Antibody edits against a Nonomuraea Ig-like domain-containing protein

The target, an Ig-like domain-containing protein from Nonomuraea: MVGWCIAVLGAAMLAAPSTQAAGGYICVTGEFSQGRVSAENCAGNGLRDVTVIIWYGDAGTYTCRNATFYPLASHLEATGCAV

The starting antibody Fv, with VH and VL each numbered sequentially: VH: DVQLQESGPSLVKPSQTLSLTCSVTGDSITNGFWSWIRKFPGNRLEYMGFVVSRGITDYNPSLKSRISITRDTSKNQYYLDLNSVTTEDTATYYCANTPRGYWGQGTLVTVSA VL: DIVLTQSPATLSVTPGNSVSLSCRASQSILSILHWYQQKSHESPRLLIKYASTLESGIPSRFSGSGSGTDFTLSINSVETEDFGMYFCQQLLSPPPTFGGGTKLEIK

A model of the two together, with the target as the first chain:
């Protein structure tokens, strides 16, 4: 039984490519709290599995599951975010 | 169709202030970040600084004592002032929004006695 | 500041052949790197975003790869309009610095 699962796991490990987030945003300022990012003066695209870079404020790189971008305001709201 | 266009003098004397204007059409400068970049002889690019919403600025530390970036949202223009120039400031100056891939045509400014 | 080192400084190629241009960062920039093309007497044109995402309207013969510190711009089957300067830029942290450029020229 265990050998069966090991063979499948081995193939899955080799087939699991390292991929970057589907999209990304670069933001001048932003705040991170409770898995949410609210950021300003952003540029980028993407709705799911995005990388969000904040230069100032809660500066850092965040991986977020969902993002809503408001292009006229250059404002980003993202959720499911982790450092 | 966002367009950026630099304007200003092509010749500035040492110790004077270099002043440039970026006119933006097709988008508002009220939000987002709007920058100045220069290209030296020999093709080296230098990021100079930007202005964002509410007129907040951030400058390359190497220029911080000499640079000022301002804007006039009613004209949809933003400006570069570089004080106390030397011949080492001779470059092609670009206004740009690089994350969005927007660049002006560039303007060569020569600093010469 | 994060330093980007591009190599080679000059790359000579016969049209129809393929080339690869290198950009190396002084510290990890994840994949937060853009590639630009600048032809003589023109402004820079964005080619690649975030190391590997092709900008809209850019021919598919251009591609980007890499992460961390080592990045590559590839041009498959170089065309005569491709000659000019190529720059990388990091946008992970301010100031968003540029590489020194690679000149692509006809052999």
């Amino acid at each position: 039984m265990v050998g069966w699962c090991i063979a499948v796991l081995g193939a899955a490990m080799l087939a699991a490519p390292s991929t970057q987030a589907a999209g990304g945003y670069i933001c001048v300022t932003g705040e991170f709290s409770q898995g949410r990012v609210s950021a300003e003066n952003c540029a980028g695209n993407g709705l799911r599995d995005v990388t969000v870079i904040i230069w100032y404020g809660d500066a850092g790189t965040y991986t977020c599951r969902n993002a809503t971008f408001y292009p006229l305001a250059s404002h980003l709201e993202a959720t499911g975010c982790a450092v | 169709d966002v367009q950026l266009q630099e304007s200003g003098p092509s010749l500035v004397k040492p110790s004077q202030t270099l002043s440039l204007t970026c006119s933006v059409t097709g988008d508002s400068i009220t939000n987002g970040f709007w920058s100045w970049i220069r290209k030296f002889p020999g093709n080296r690019l230098e990021y100079m600084g930007f202005v964002v919403s509410r007129g907040i600025t951030d400058y390359n530390p190497s220029l911080k004592s000499r640079i000022s970036i301002t804007r006039d949202t009613s004209k949809n223009q933003y400006y570069l002032d570089l004080n106390s120039v030397t011949t080492e400031d001779t470059a092609t100056y670009y206004c740009a929004n690089t994350p969005r891939g927007y660049w002006g045509q560039g303007t060569l400014v020569t600093v010469s006695a | 500041d994060i330093v980007l080192t591009q190599s080679p400084a000059t790359l000579s190629v016969t049209p129809g052949n393929s080339v690869s241009l290198s950009c190396r960062a002084s510290q990890s920039i994840l994949s937060i790197l853009h590639w630009y093309q600048q032809k003589s007497h023109e402004s820079p044109r964005l080619l690649i975003k975030y190391a590997s995402t092709l900008e809209s309207g850019i021919p598919s013969r251009f591609s980007g790869s890499g992460s961390g510190t080592d990045f590559t711009l590839s041009i498959n089957s170089v065309e005569t309009e491709d000659f000019g300067m190529y720059f990388c830029q990091q946008l992970l942290s301010p100031p968003p610095t540029f590489g020194g450029g690679t000149k692509l020229e006809i052999k």

All structures and effects here come from computation, not experiment.

Problem: Would the binder bind better or worse after VL L91I, in CDR-L3?

Solution: Worse, by prediction. Isoleucine keeps leucine's packing on target I26 and backbone hydrogen bond to W55, and also reaches I53. But the pose shifts, and VH N31 loses target L72 and A73, which may outweigh the gain. The starting design remains the reference.

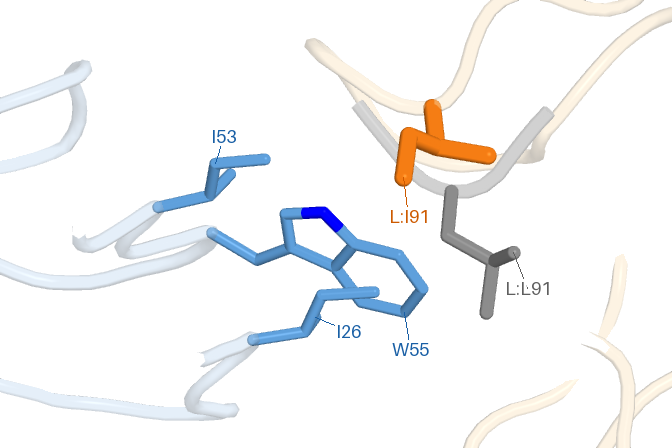
VL L91I beside target I26, I53 and W55, with the old side chain gray, the new one orange and target residues blue. Dashes in these pictures mark polar contacts in a single prediction; the text counts only contacts that most of the models share.

Problem: Should VH P99G/VL I32F, in CDR-H3 and CDR-L1, bind worse than the reference?

Solution: No, it is predicted to bind about the same. Glycine gives up most of proline's contact with target A43, while phenylalanine adds T51 to isoleucine's partners, I26 and I53. Loss and gain may cancel. Neither edit is kept.

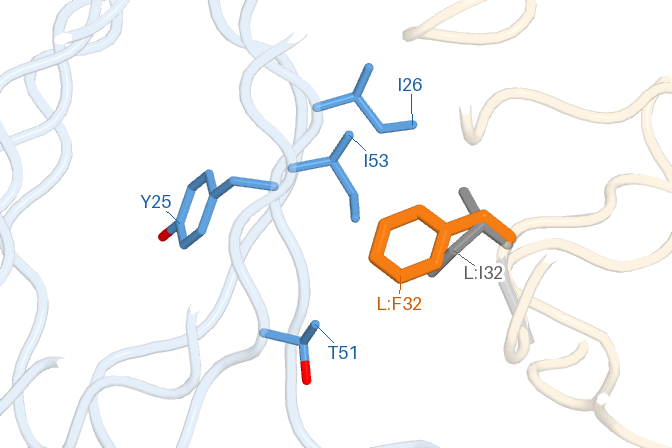
VL I32F with target Y25, I26, T51 and I53.

Problem: Does VH F50M/VL S93Q, in CDR-H2 and CDR-L3, strengthen, weaken or preserve binding?

Solution: It preserves it, by this prediction. Methionine holds target W55 but loses V28, and glutamine only grazes W55, as serine does. A flexible hydrophobic chain seems an adequate substitute for the ring. The reference stands.

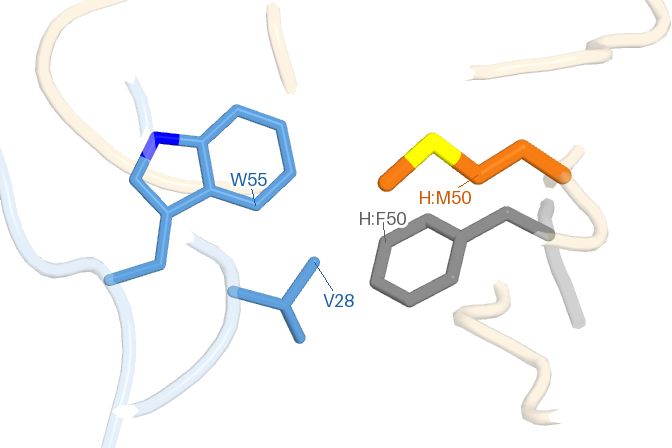
VH F50M with target V28 and W55.

Problem: Would you expect VL L30D, in CDR-L1, to destabilise the complex?

Solution: No, the complex is predicted to be stabilised. Leucine packs against target T61, whereas aspartate hardly reaches it, and VH F33 gains target A43. A polar side chain may suit this spot beside a threonine, though the contacts do not settle why. This variant becomes the reference.

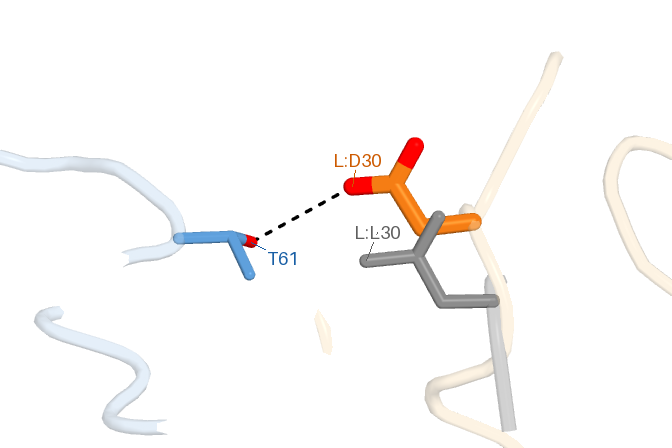
VL L30D with target T61.

Problem: Would binding be better or worse after VL I32A/L91V, in CDR-L1 and CDR-L3?

Solution: Better, in the model. Both side chains shrink without losing partners: alanine touches target I53, and valine keeps I26 and the backbone bond to W55. VH F33 now meets target W55, VL D30 packs on T61, and VL K49 hydrogen-bonds to N45. Less bulk may let the surfaces settle together. Both edits enter the reference.

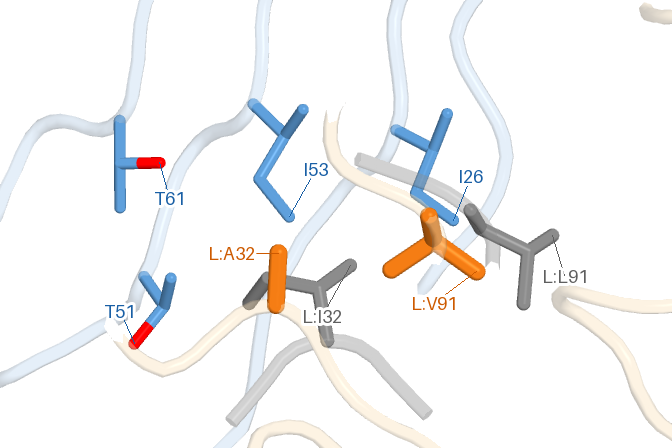
VL I32A/L91V with target I26, T51, I53 and T61.

Problem: Should VL Y50S, in CDR-L2, bind worse than the reference?

Solution: Yes, far worse, the prediction says. Tyrosine lies across target G23, G24, T51 and I53 and hydrogen-bonds to the backbone of G24 and Y25. Serine retains only T51. Glycines leave the backbone exposed, a surface that a broad ring can cover and serine probably cannot. Tyrosine stays.

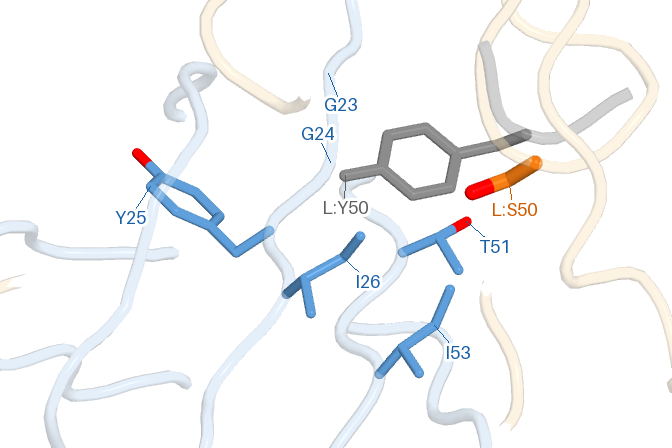
VL Y50S with target G23, G24, Y25, I26, T51 and I53.

Problem: What is your best estimate of how VH N31S, in CDR-H1, affects binding?

Solution: Predicted binding is preserved. Asparagine bonds to the target's L72 backbone and touches A73. Serine bonds instead to the P71 backbone and S74, so either small polar residue seems to find partners here. The edit is not kept.

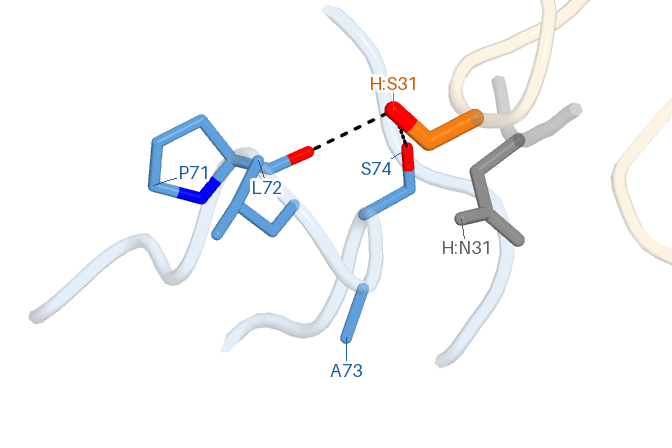
VH N31S with target P71, L72, A73 and S74.

Problem: Would you expect VH S53D/VL Y50F, in CDR-H2 and CDR-L2, to destabilise the complex?

Solution: No, computed stability stays about the same. Aspartate drops serine's hydrogen bond to target N41. Phenylalanine loses tyrosine's backbone bonds but covers the same patch, plus target Y25 and I26. Set beside Y50S, this suggests that the ring matters more than its hydroxyl. The reference is unchanged.

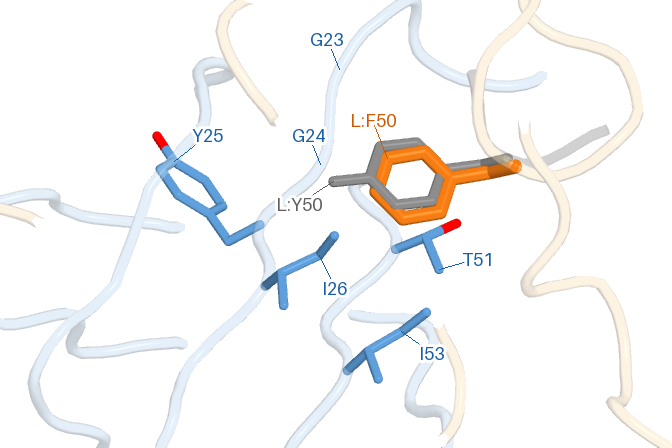
VL Y50F with target G23, G24, Y25, I26, T51 and I53.

Problem: Would the binder do better or worse with VH F50I/S53I, both in CDR-H2?

Solution: Neither, its predicted binding is similar. VH I50 largely withdraws from target V28 and W55, and VH I53 trades the N41 hydrogen bond for packing on A73. Both positions appear tolerant, though new packing elsewhere may compensate. Neither edit is carried forward.

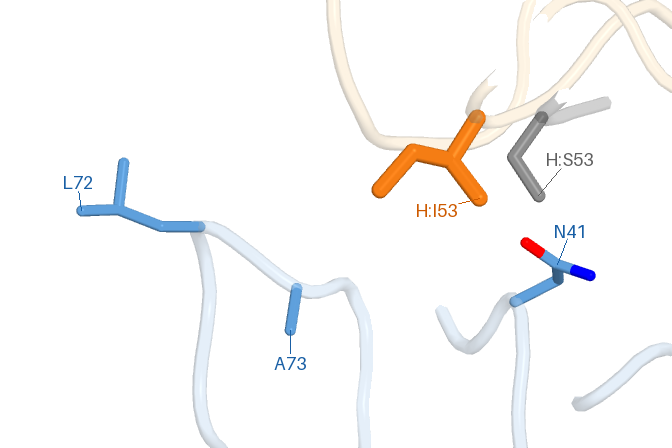
VH S53I with target N41, L72 and A73.

Problem: Should VH R100M/VL K49H, in CDR-H3 and the framework, bind worse than the reference?

Solution: Yes, it is modelled as worse. Methionine touches target G44 in place of arginine's A43. Histidine, shorter than lysine, loses the hydrogen bond to N45. Long, positively charged side chains may suit this region, but the edits cannot be judged separately. Both are dropped.

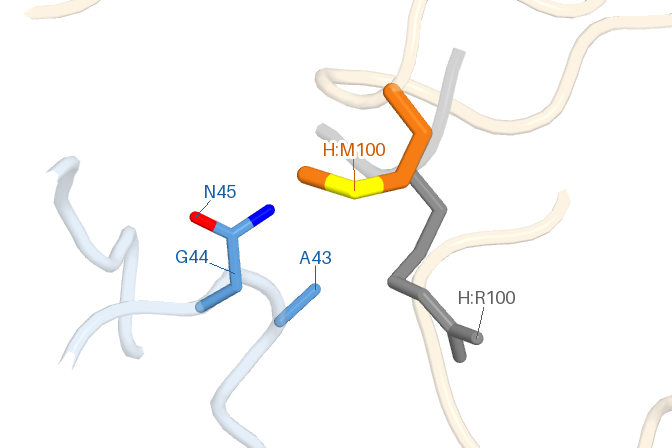
VH R100M with target A43, G44 and N45.

Problem: Does VL P94K, in CDR-L3, strengthen, weaken or preserve binding?

Solution: It weakens it greatly, by this estimate. Lysine keeps proline's packing on target W55 and Y56 and even adds a hydrogen bond to Y56, so the contacts do not explain the drop. Proline may hold the loop in shape and fit the aromatic rings better than a flexible, charged chain. It stays.

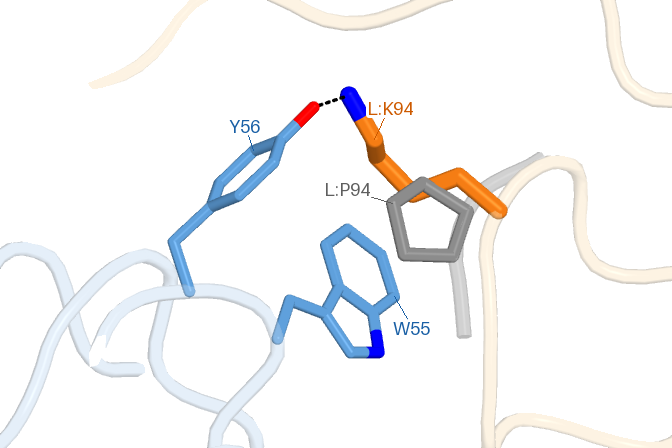
VL P94K with target W55 and Y56.

Problem: Would you expect VH V52T, in CDR-H2, to destabilise the complex?

Solution: No, the model favors a more stable complex. Both residues pack against target N41, and no new hydrogen bond appears. Threonine has valine's shape with a hydroxyl replacing a methyl, which plausibly suits a polar neighbor. This variant is the new reference.

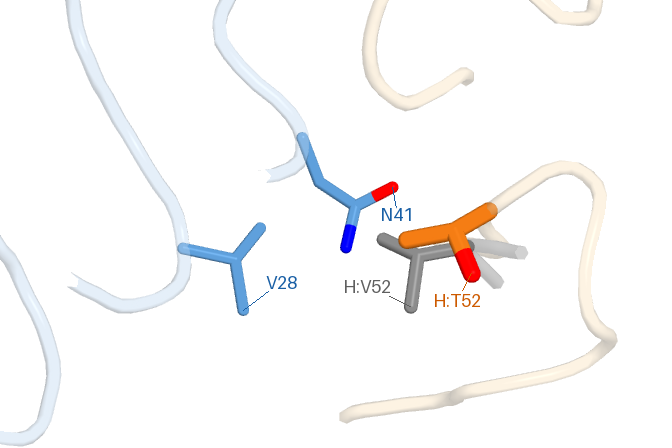
VH V52T with target V28 and N41.

Problem: Would binding be better or worse after VL A32I, which restores the starting residue in CDR-L1?

Solution: Much worse, as computed. Isoleucine touches target T61 as well as I53, but VL D30 loses its hydrogen bond and packing with T61, and VL K49 loses N45. The larger side chain seems to crowd out its neighbor. Alanine stays, and this result suggests it contributed to the gain from I32A/L91V.

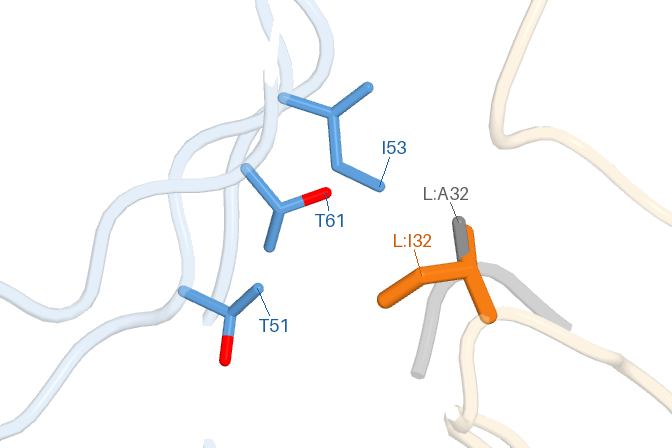
VL A32I with target T51, I53 and T61.

Problem: Should VL V91T, in CDR-L3, bind worse than the reference?

Solution: No, the two are predicted to be about equal. Threonine keeps valine's packing on target I26 and backbone bond to W55. Compact shape seems to count for more here than a fully hydrophobic side chain. Valine is retained.

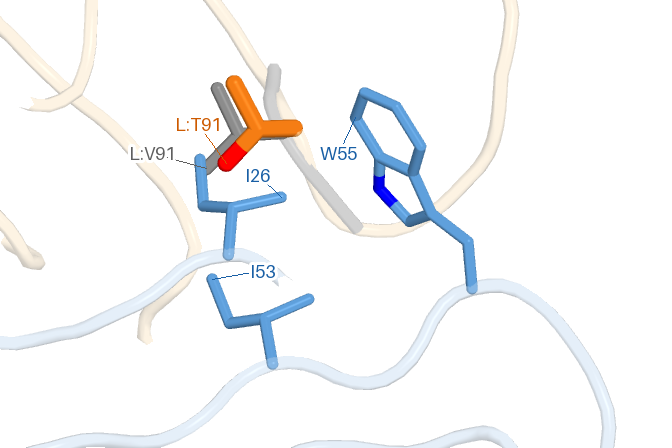
VL V91T with target I26, I53 and W55.

Problem: What would you estimate VL T53S, in CDR-L2, does to binding?

Solution: Little, by this prediction. Serine touches target A22 as threonine does, so the methyl looks dispensable. The VL K49 bond to target N45 and the VL Y50 bond to G24 disappear, suggesting that neither is essential. The reference holds.

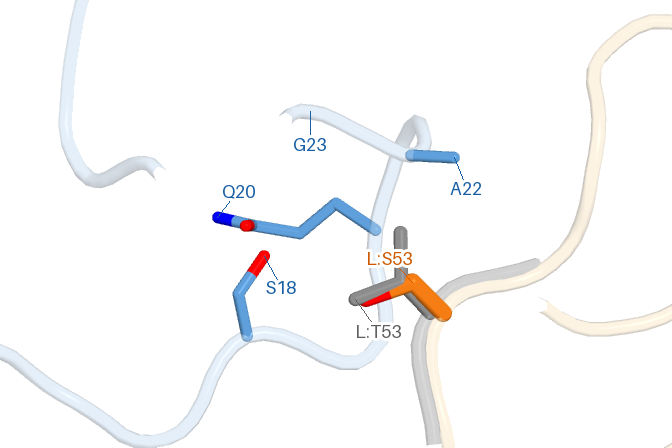
VL T53S with target S18, Q20, A22 and G23.

Problem: Would you expect VH P99E/VL S93G, in CDR-H3 and CDR-L3, to destabilise the complex?

Solution: Yes, it is predicted to be destabilised. Glutamate keeps proline's contacts with target I26 and A43 but puts a charge against nonpolar side chains. Glycine, like serine, only skims W55 and may loosen its loop. Either could be responsible, and neither is kept.

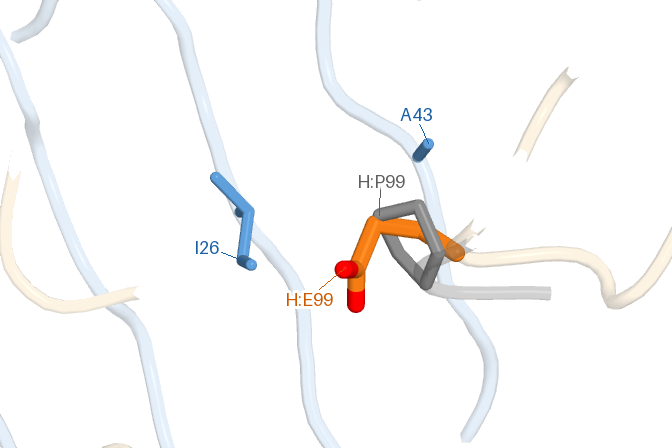
VH P99E with target I26 and A43.

Problem: Would the binder bind better or worse after VL A32V/S93P, in CDR-L1 and CDR-L3?

Solution: Far worse, in the model. Valine still meets target I53, while proline has no lasting target contact. CDR-L3 gains packing on W55, but VH G32, T52 and D58 lose contacts with target S74, N41 and Y56, respectively. Added bulk would fit the A32I result, though proline may also distort its loop. Both edits are dropped.

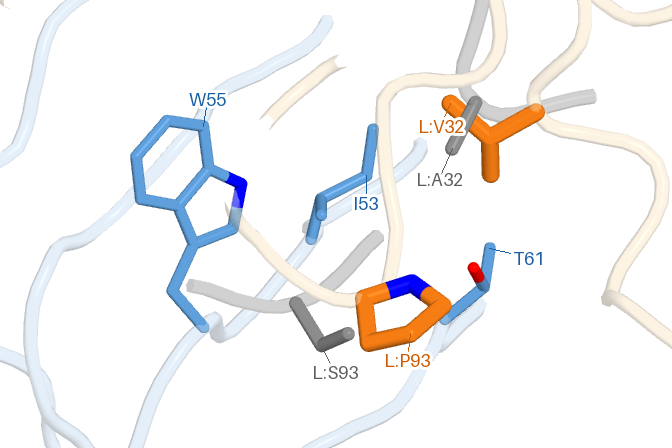
VL A32V/S93P with target I53, W55 and T61.

Problem: Should VH P99L, in CDR-H3, bind worse than the reference?

Solution: Yes, predicted binding is much worse. Leucine touches target I26 and A43 as proline does, but VH R100 loses A43, VL A32 loses I53 and VL K49 loses N45. Since glycine is tolerated in an earlier pair and the glutamate variant fares worse, limited room is a plausible cause. Proline stays.

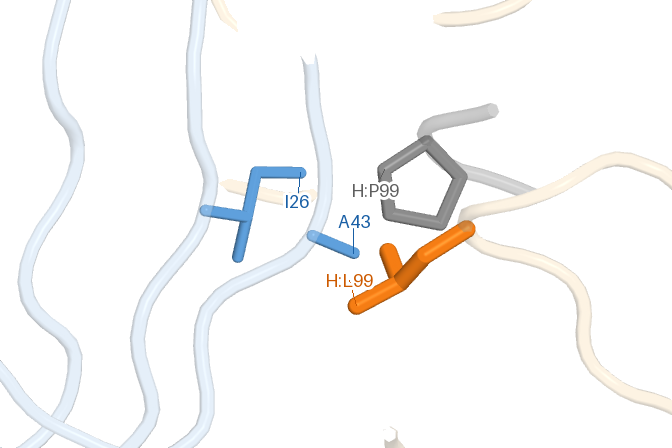
VH P99L with target I26 and A43.

The best design carries VH V52T and VL L30D/I32A/L91V and is predicted to bind far better than the start: VH: DVQLQESGPSLVKPSQTLSLTCSVTGDSITNGFWSWIRKFPGNRLEYMGFVTSRGITDYNPSLKSRISITRDTSKNQYYLDLNSVTTEDTATYYCANTPRGYWGQGTLVTVSA VL: DIVLTQSPATLSVTPGNSVSLSCRASQSIDSALHWYQQKSHESPRLLIKYASTLESGIPSRFSGSGSGTDFTLSINSVETEDFGMYFCQQVLSPPPTFGGGTKLEIK

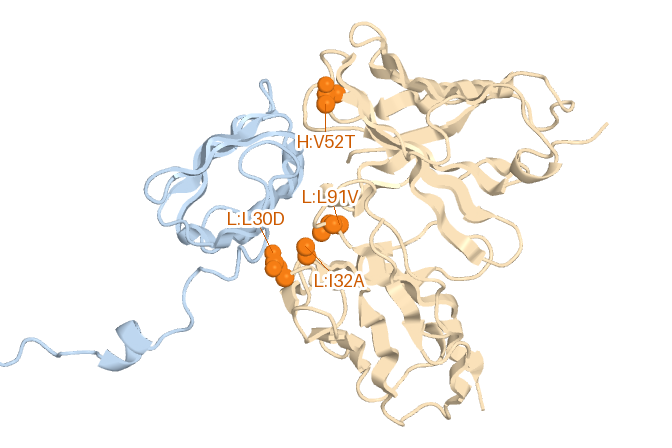
The final complex, with the target pale blue, the binder pale orange and side chains that differ from the start as orange spheres.

The predictions favor a binder that covers the target's hydrophobic strand residues with a few rings and otherwise compact side chains. VL 50 wants an aromatic ring over target G23, G24, T51 and I53. VH F33 spans target I26, V28, A43 and W55, and VL P94, VL P96 and VH D58 engage W55 or Y56, though of these only P94 is tested. Small residues are favored nearby: alanine at VL 32 against target I53, valine or threonine at VL 91 against I26, and proline at VH 99 against I26 and A43.

Beside polar target residues, the predictions favor aspartate at VL 30 near T61 and threonine at VH 52 near N41, along with keeping the pair VH R100 and VL K49. VH 31, 50 and 53 and VL 53 appear more forgiving. They disfavor serine at VL 50, lysine at VL 94, long side chains at VH 99 and renewed bulk at VL 32, even where the new residue makes an extra contact.